# Tuning a minibinder against an AraC family regulator

The target is an AraC family transcriptional regulator from Paenibacillaceae, or possibly one domain of it. Its binding site combines a helix bearing tryptophan, methionine and tyrosine with neighbouring strands and loops, and includes several charged side chains.

Target sequence: MSVEIVERPTLLAAVIQVPRDGAKVREAWKQVEVLLADHPAVADRENGLVFIPEWQWKTGVETLWVGVEIRDAEGLPQGLQTVSLPARTYARIRVRGDKQRMWETYEELSAWFRSGPYERDTEEGSLGFESNPLHPVNPFDIPADEINDFHFDIYAPIKQP

Starting binder, 63 residues: MTEKELREELIRILKKLIKKAKKYVGNEGSSPVFDKINPEEMTIEELIEKINMFEYILDVYYE

This is the structural model for those sequences.
Amino acid sequence: MSVEIVERPTLLAAVIQVPRDGAKVREAWKQVEVLLADHPAVADRENGLVFIPEWQWKTGVETLWVGVEIRDAEGLPQGLQTVSLPARTYARIRVRGDKQRMWETYEELSAWFRSGPYERDTEEGSLGFESNPLHPVNPFDIPADEINDFHFDIYAPIKQP
Amino acid sequence: MTEKELREELIRILKKLIKKAKKYVGNEGSSPVFDKINPEEMTIEELIEKINMFEYILDVYYE
């Protein structure tokens, strides 16, 4: 287990909004991939992003945003929204392993916040995200009942002093 | 609904979710990560947040 505190610059992403549903997340990624194939605005083609409304941990996560980092919103196809996150500090933990290891990693992150001096920012509007390497294996191409080798980073926003 | 009744319902829900989670990871027996979760020892706020996290993981990654 290795939670790292990282600072990230401003993040702009082109996204599709979906309900809390793995099949819908996979469908949205495919749409993002098609709509932005070879599009010059894409800043990072190595990672697919899933944004999580952190304030909904208190009430039940209802909505996710699936997308890719972009340089600017100029010329984006219809059907895409944007997400803009300010430069800020995150707790980052890598998920690497089977279903049990993946679950353990979420529990380790929760325990890290519970026991440490840092507070997770769950105020309204605060977004965390999961960053999914698309190579060598794109996880969005693997059905939920077949996937048992997870590789992604969780970025949980840390409340600023 | 009383606070006691709410708390008992949340405990019941979380125990059901833990059982479902064990099934989905393929370890319905003893599991250190799940066995450390003691719903009867959690506050209402802790129960709610854990339930929401379990539902997120199950709905996004296991279903």
């Amino acid at each position: 287990m290795s939670v790292e505190i990282v600072e990230r610059p401003t993040l702009l992403a082109a996204v599709i909004q979906v309900p809390r549903d793995g099949a819908k997340v996979r469908e949205a990624w495919k749409q993002v991939e098609v709509l932005l194939a070879d599009h010059p605005a894409v800043a990072d083609r190595e990672n697919g992003l899933v944004f999580i409304p952190e304030w909904q941990w208190k009430t039940g996560v209802e909505t996710l945003w699936v997308g890719v980092e972009i340089r600017d919103a100029e010329g984006l196809p219809q059907g895409l929204q944007t997400v803009s996150l300010p430069a800020r500090t995150y707790a980052r933990i890598r998920v690497r392993g089977d279903k049990q290891r993946m679950w353990e990693t979420y529990e380790e992150l929760s325990a890290w916040f519970r026991s440490g001096p840092y507070e997770r920012d769950t105020e309204e509007g605060s977004l965390g995200f999961e960053s999914n390497p698309l190579h060598p294996v794109n996880p969005f191409d693997i059905p939920a009942d077949e996937i048992n080798d997870f590789h992604f980073d969780i970025y949980a926003p840390i409340k600023q002093p | 609904m009383t606070e006691k009744e709410l708390r008992e319902e949340l405990i019941r829900i979380l125990k059901k979710l833990i059982k479902k989670a064990k099934k989905y990871v393929g370890n319905e027996g003893s599991s250190p990560v799940f066995d450390k979760i003691n719903p009867e020892e959690m506050t209402i706020e802790e129960l709610i947040e854990k339930i929401n996290m379990f539902e997120y993981i199950l709905d996004v990654y296991y279903e």

All structures and binding effects described here are computed predictions; none has been measured. Each step makes substitutions in the binder and is compared with the running best, initially the starting design.

## 1. I57S and V60E

Q: In the binder's third helix, I57 rests against target M102, W103 and Y106, while V60 only grazes the target. Is I57S with V60E an upgrade for binding?

A: No, it is predicted to be a large downgrade, and is dropped. S57 keeps only target W103, and E60 sits near the target's acidic E130. Lost hydrophobic packing and charge repulsion may both contribute.

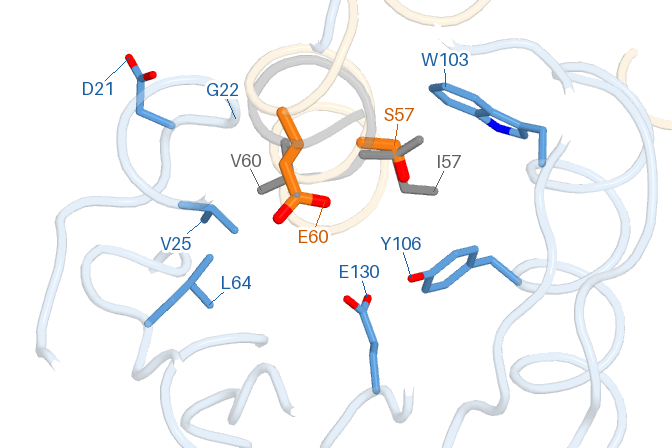
V60E and I57S near target L64, W103, Y106 and E130, with old side chains gray, new ones orange and target residues blue. These views use one predicted model apiece and draw its polar contacts as dashes; some don't hold up in repeat predictions, and the text doesn't count them.

## 2. F34W and D59I

Q: Binder F34, in the second helix, touches target W103. Binder D59 forms a salt bridge with target R20 and a backbone hydrogen bond with G22. True or false: F34W with D59I makes a weaker binder.

A: True, predicted binding weakens, so the starting design stays. W34 also reaches target E104 and E107, but I59 loses both polar links, which may outweigh the added packing.

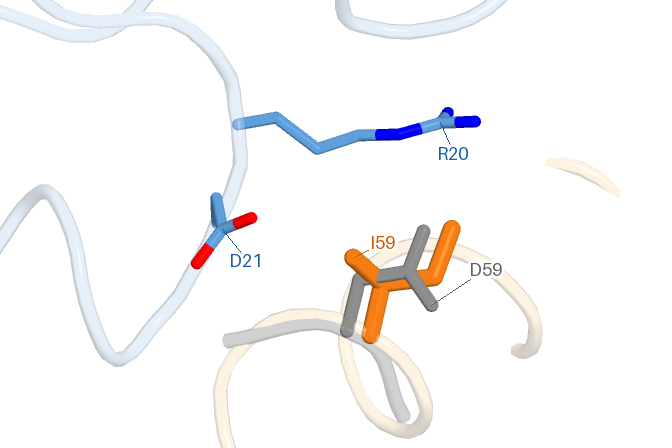
D59I beside target R20 and D21.

## 3. A21M, I57F and V60T

Q: Binder A21, in the first helix, touches target W103; I57 meets target M102, W103 and Y106; V60 makes little contact. How do A21M, I57F and V60T affect binding?

A: Negatively, by prediction, and none is kept. M21 and F57 retain their partners and T60 meets target R20, but binder L58 loses target W103. The larger side chains may crowd that tryptophan.

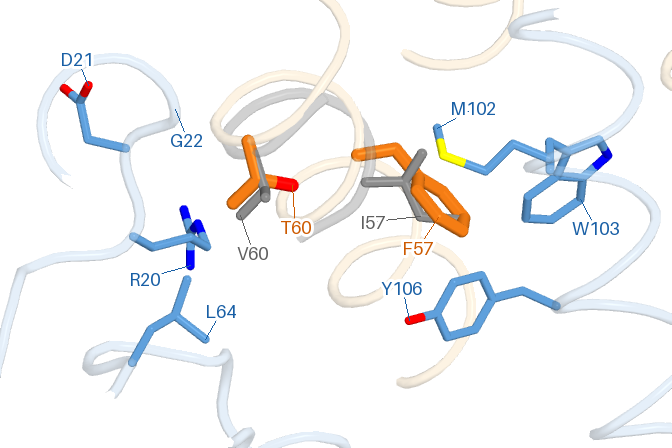
I57F and V60T with target R20, M102, W103 and Y106.

## 4. F54L and Y61K

Q: In the third helix, binder F54 lies on target W103. Binder Y61 contacts target M102, Y106, F150 and F152 and hydrogen-bonds to E130. Would F54L with Y61K disrupt binding?

A: No, predicted binding looks undisturbed, and the running best stands. L54 still meets target W103. K61 packs less widely but forms a salt bridge with target E130, possibly an even trade.

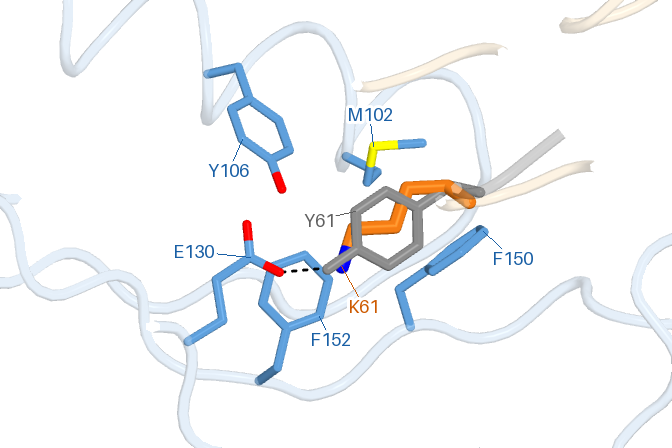
Y61K among target M102, Y106, E130, F150 and F152.

## 5. A21N and D59N

Q: Binder A21 touches target W103, and binder D59 pairs with target R20. Would A21N with D59N be a step backward?

A: Yes, computed binding worsens, and the pair is discarded. N59 keeps the backbone bond to target G22 but lacks the salt bridge, while N21 puts a polar group against target W103. Either could account for the decline.

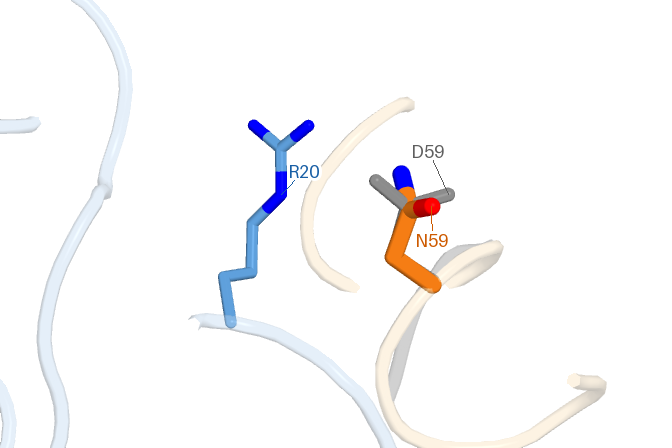
D59N beside target R20.

## 6. N52Q and F54Y

Q: Binder N52, in the third helix, hydrogen-bonds to the backbone of target W57, and F54 lies on target W103. What do N52Q and F54Y do to the strength of the complex?

A: Nothing notable in the prediction, so neither is kept. Q52 bonds to the backbone of target G60 instead, and Y54 adds a hydrogen bond to target E107. The extra bond brings no evident net gain here.

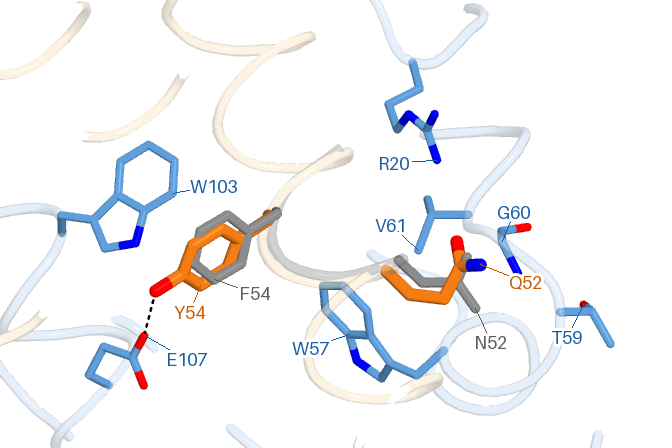
N52Q and F54Y with target W57, G60, W103 and E107.

## 7. S31V and F54Y

Q: Binder loop residue S31 skims target Q100, and F54 lies on target W103. Is S31V with F54Y an upgrade over the running best?

A: Yes, it is a predicted upgrade and becomes the running best. V31 settles against target Q100, while Y54 keeps its ring contact and hydrogen-bonds to target W103 and E107. F54Y brings no gain alongside N52Q, so its companion seems to matter, but neither substitution is tested alone.

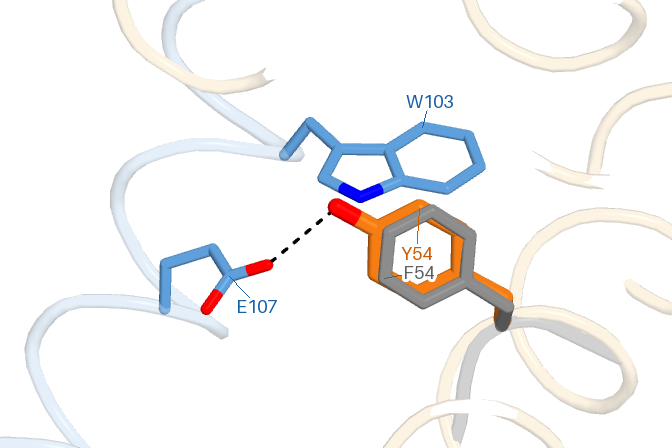
F54Y with target W103 and E107.

## 8. Y62F and E63N

Q: In the running best, the binder's tail residues Y62 and E63 only brush target A144. True or false: Y62F with E63N weakens binding.

A: False; predicted binding barely shifts, and the pair is set aside. F62 lies against target K99, M102 and W103, and N63 hydrogen-bonds to target D21, A23 and R26. Binder Y24 loses the very partners F62 gains, which may offset the benefit.

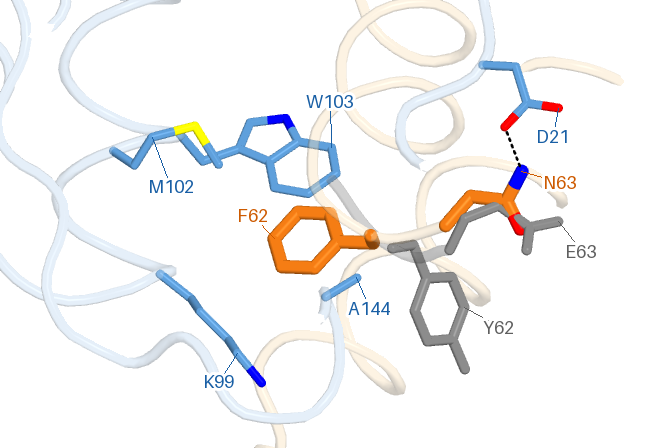
E63N and Y62F near target D21, K99, M102 and W103.

## 9. Y24S, Y61K and E63N

Q: Binder Y24, in the first helix, covers target K99, M102 and W103. Binder Y61 hydrogen-bonds to target Y106 and E130 amid aromatic contacts, and E63 brushes target A144. What is the effect of Y24S, Y61K and E63N?

A: Positive, by prediction, giving a new running best. S24 hydrogen-bonds to target W103, K61 forms a salt bridge with target E130, and the N63 backbone bonds to target R26. Binder V60 and Y62 also gain packing. Y61K and E63N each appear in earlier neutral pairs, so the smaller residue at 24 may help by making room for Y62, though the gain can only be assigned to the trio.

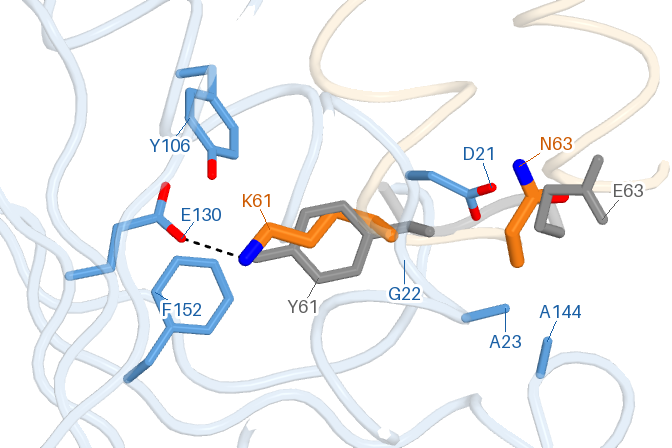
Y61K and E63N with target G22, Y106, E130 and F152.

## 10. V25I, Y54M and Y62S

Q: Binder V25 touches target K99 and Q100, Y54 engages target W103 and E107, and Y62 covers target K99, M102 and W103. Would V25I, Y54M and Y62S disrupt binding?

A: No, modelled binding looks undisturbed, and the running best stays. I25 keeps its partners, M54 retains only target W103, and S62 makes little contact. The contacts do not explain why these losses cost so little.

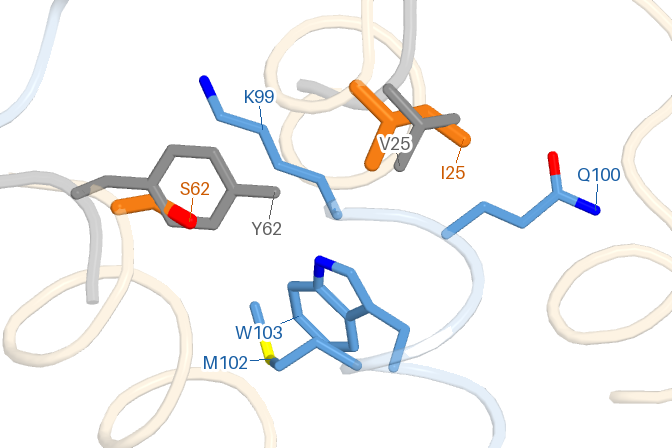
Y62S and V25I near target K99, Q100, M102 and W103.

## 11. A21Y, I57Q and L58Q

Q: Binder A21, I57 and L58 all touch target W103, with I57 also reaching target M102 and Y106. Would A21Y, I57Q and L58Q be a step backward?

A: Yes, predicted binding worsens, and all three are dropped. Y21 still touches target W103, but Q57 keeps only target Y106 and Q58 has no lasting partner. Polar amides probably suit this hydrophobic patch poorly.

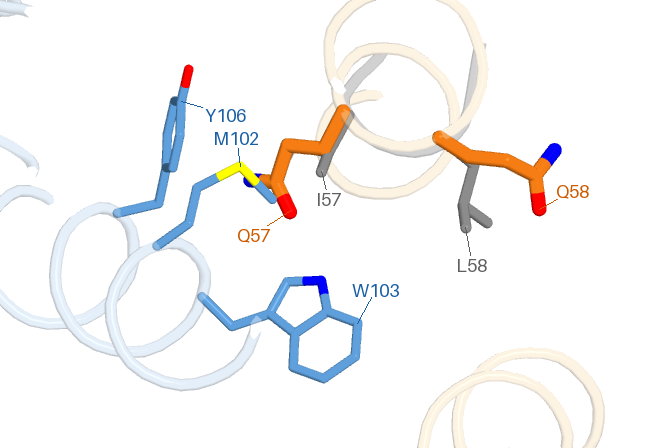
I57Q and L58Q with target M102, W103 and Y106.

## 12. I11V, A21G and M53E

Q: Binder I11 has no consistent target contact, A21 touches target W103, and M53 lies against target Y106 and E107. What do I11V, A21G and M53E do to the strength of the complex?

A: Nothing notable is predicted, so the running best holds. V11 remains without a partner, and G21 scarcely reaches target W103. E53 hydrogen-bonds to target S110 but sits near the like-charged E107, effects that may cancel.

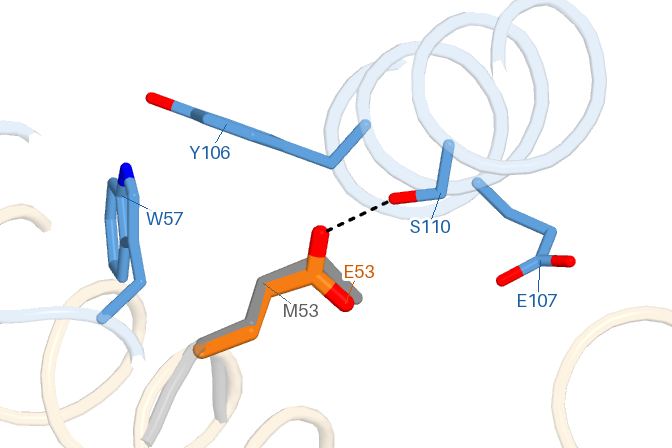
M53E among target W57, Y106, E107 and S110.

## 13. S24Y, Y56I and N63D

Q: Binder S24 bonds to target W103, and N63 to target R26. Binder Y56 nestles among target R20, I52, W57, L64 and Y106, hydrogen-bonding to E130. Are S24Y, Y56I and N63D an upgrade?

A: No, they are a large predicted downgrade and are discarded. I56 reaches only target R20, W57 and V61, while Y24 and D63 make glancing contacts. Losing the ring and hydroxyl of Y56 is a plausible cause, although all three positions give up hydrogen bonds.

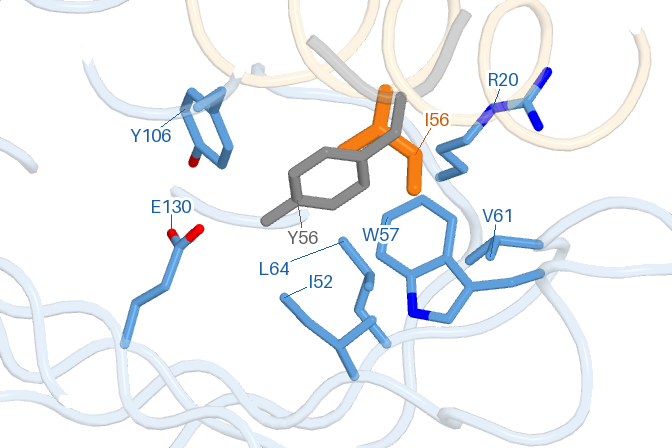
Y56I among target R20, I52, W57, L64, Y106 and E130.

## 14. V33M, I37M and I57F

Q: Binder V33 touches target E104 and E107, I37 skims target E107, and I57 meets target M102, W103 and Y106. True or false: V33M, I37M and I57F make a weaker binder.

A: True, it is predicted to be much weaker and is not kept. F57 and M37 have unchanged partners, and M33 adds target W103. However, binder A21 and S24 lose their links to that tryptophan, and Y54 loses its bond to target E107. Extra bulk may be displacing neighbours.

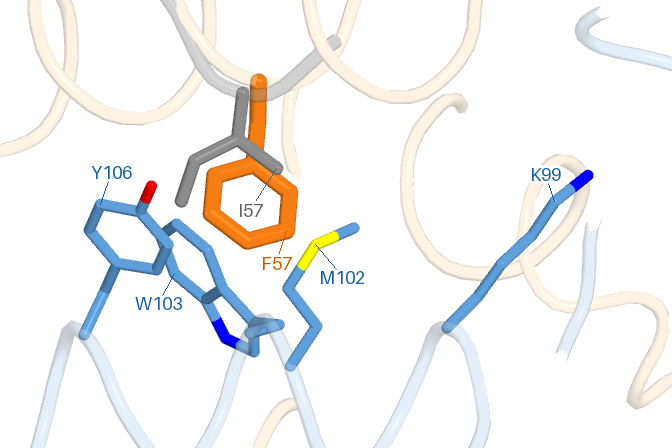
I57F with target K99, M102, W103 and Y106.

## 15. E49Q and E55Q

Q: In the third helix, binder E49 forms a salt bridge with target K58, and E55 grazes target R20. What is the effect of E49Q with E55Q?

A: Neutral, as computed, leaving the running best in place. Both glutamines make only slight contact, suggesting that this salt bridge contributes little.

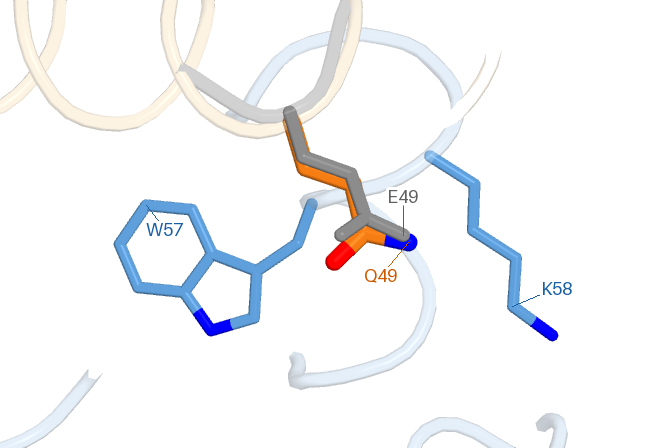
E49Q beside target W57 and K58.

## 16. N27S, E49V and E55K

Q: Binder loop residue N27 has no stable partner, E49 pairs with target K58, and E55 grazes target R20. Would N27S, E49V and E55K disrupt binding?

A: No, predicted binding is much the same, and the running best remains. V49 trades the salt bridge for contact with target W57, while S27 and K55 stay largely unengaged. These positions appear tolerant.

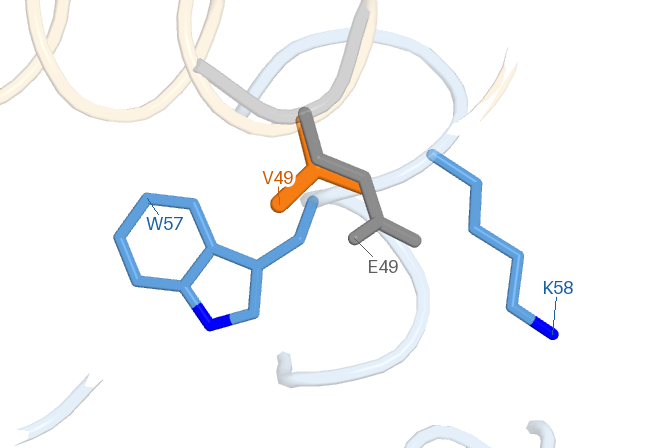
E49V beside target W57 and K58.

## 17. A21D, N52Q and Y54F

Q: Binder A21 touches target W103, N52 bonds to the backbone of target W57, and Y54 bonds to target E107. Would A21D, N52Q and Y54F be a step backward?

A: Yes, predicted binding worsens sharply, and the set is dropped. Q52 shifts its bond to target G60, F54 loses the bond to target E107, and binder S24 and V25 lose their previous contacts. The binder's new D21 presses a charge against target W103. This is the likeliest cause, since Q52 and F54 are each tolerated earlier, but it is not tested alone.

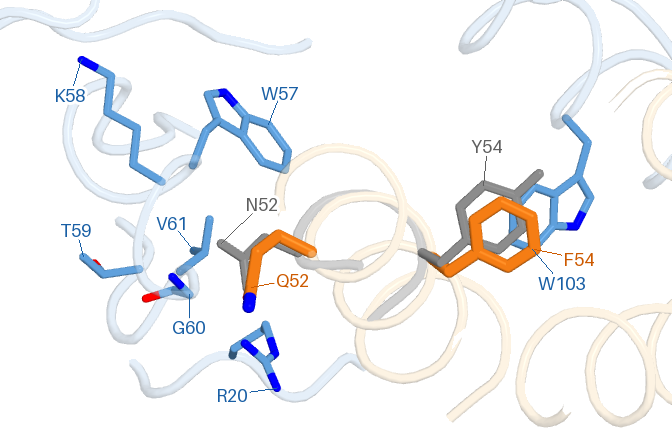
N52Q and Y54F with target W57, G60 and W103.

## What the target wants from a binder

The overall best design comes from step 9. It carries Y24S, S31V, F54Y, Y61K and E63N, and is predicted to bind better than the start, with a confidently modelled interface.

Final sequence: MTEKELREELIRILKKLIKKAKKSVGNEGSVPVFDKINPEEMTIEELIEKINMYEYILDVKYN

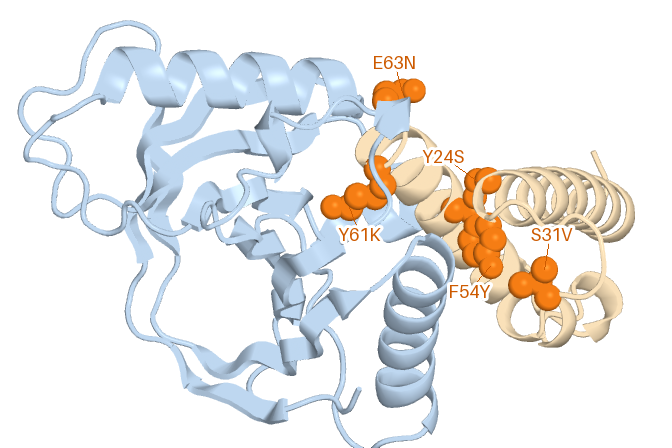
The final complex, with the target pale blue, the binder pale orange and side chains that differ from the start as orange spheres.

The predictions favor an interface carried by the binder's third helix. Aliphatic I57 and L58 cover target W103, Y56 and K61 engage target E130, and acidic D59 pairs with target R20. Around this core they favor a small residue at binder position 21, and the combinations V31 with Y54 and S24 with K61 and N63. Binder positions 49, 55 and 62 appear more forgiving.

Because substitutions are always grouped, the cautions for single positions are inferences. The predictions argue against polar or aromatic residues at binder position 57, larger or charged residues at 21, an acid at 60 near target E130, and giving up the tyrosine at 56 or the negative charge at 59.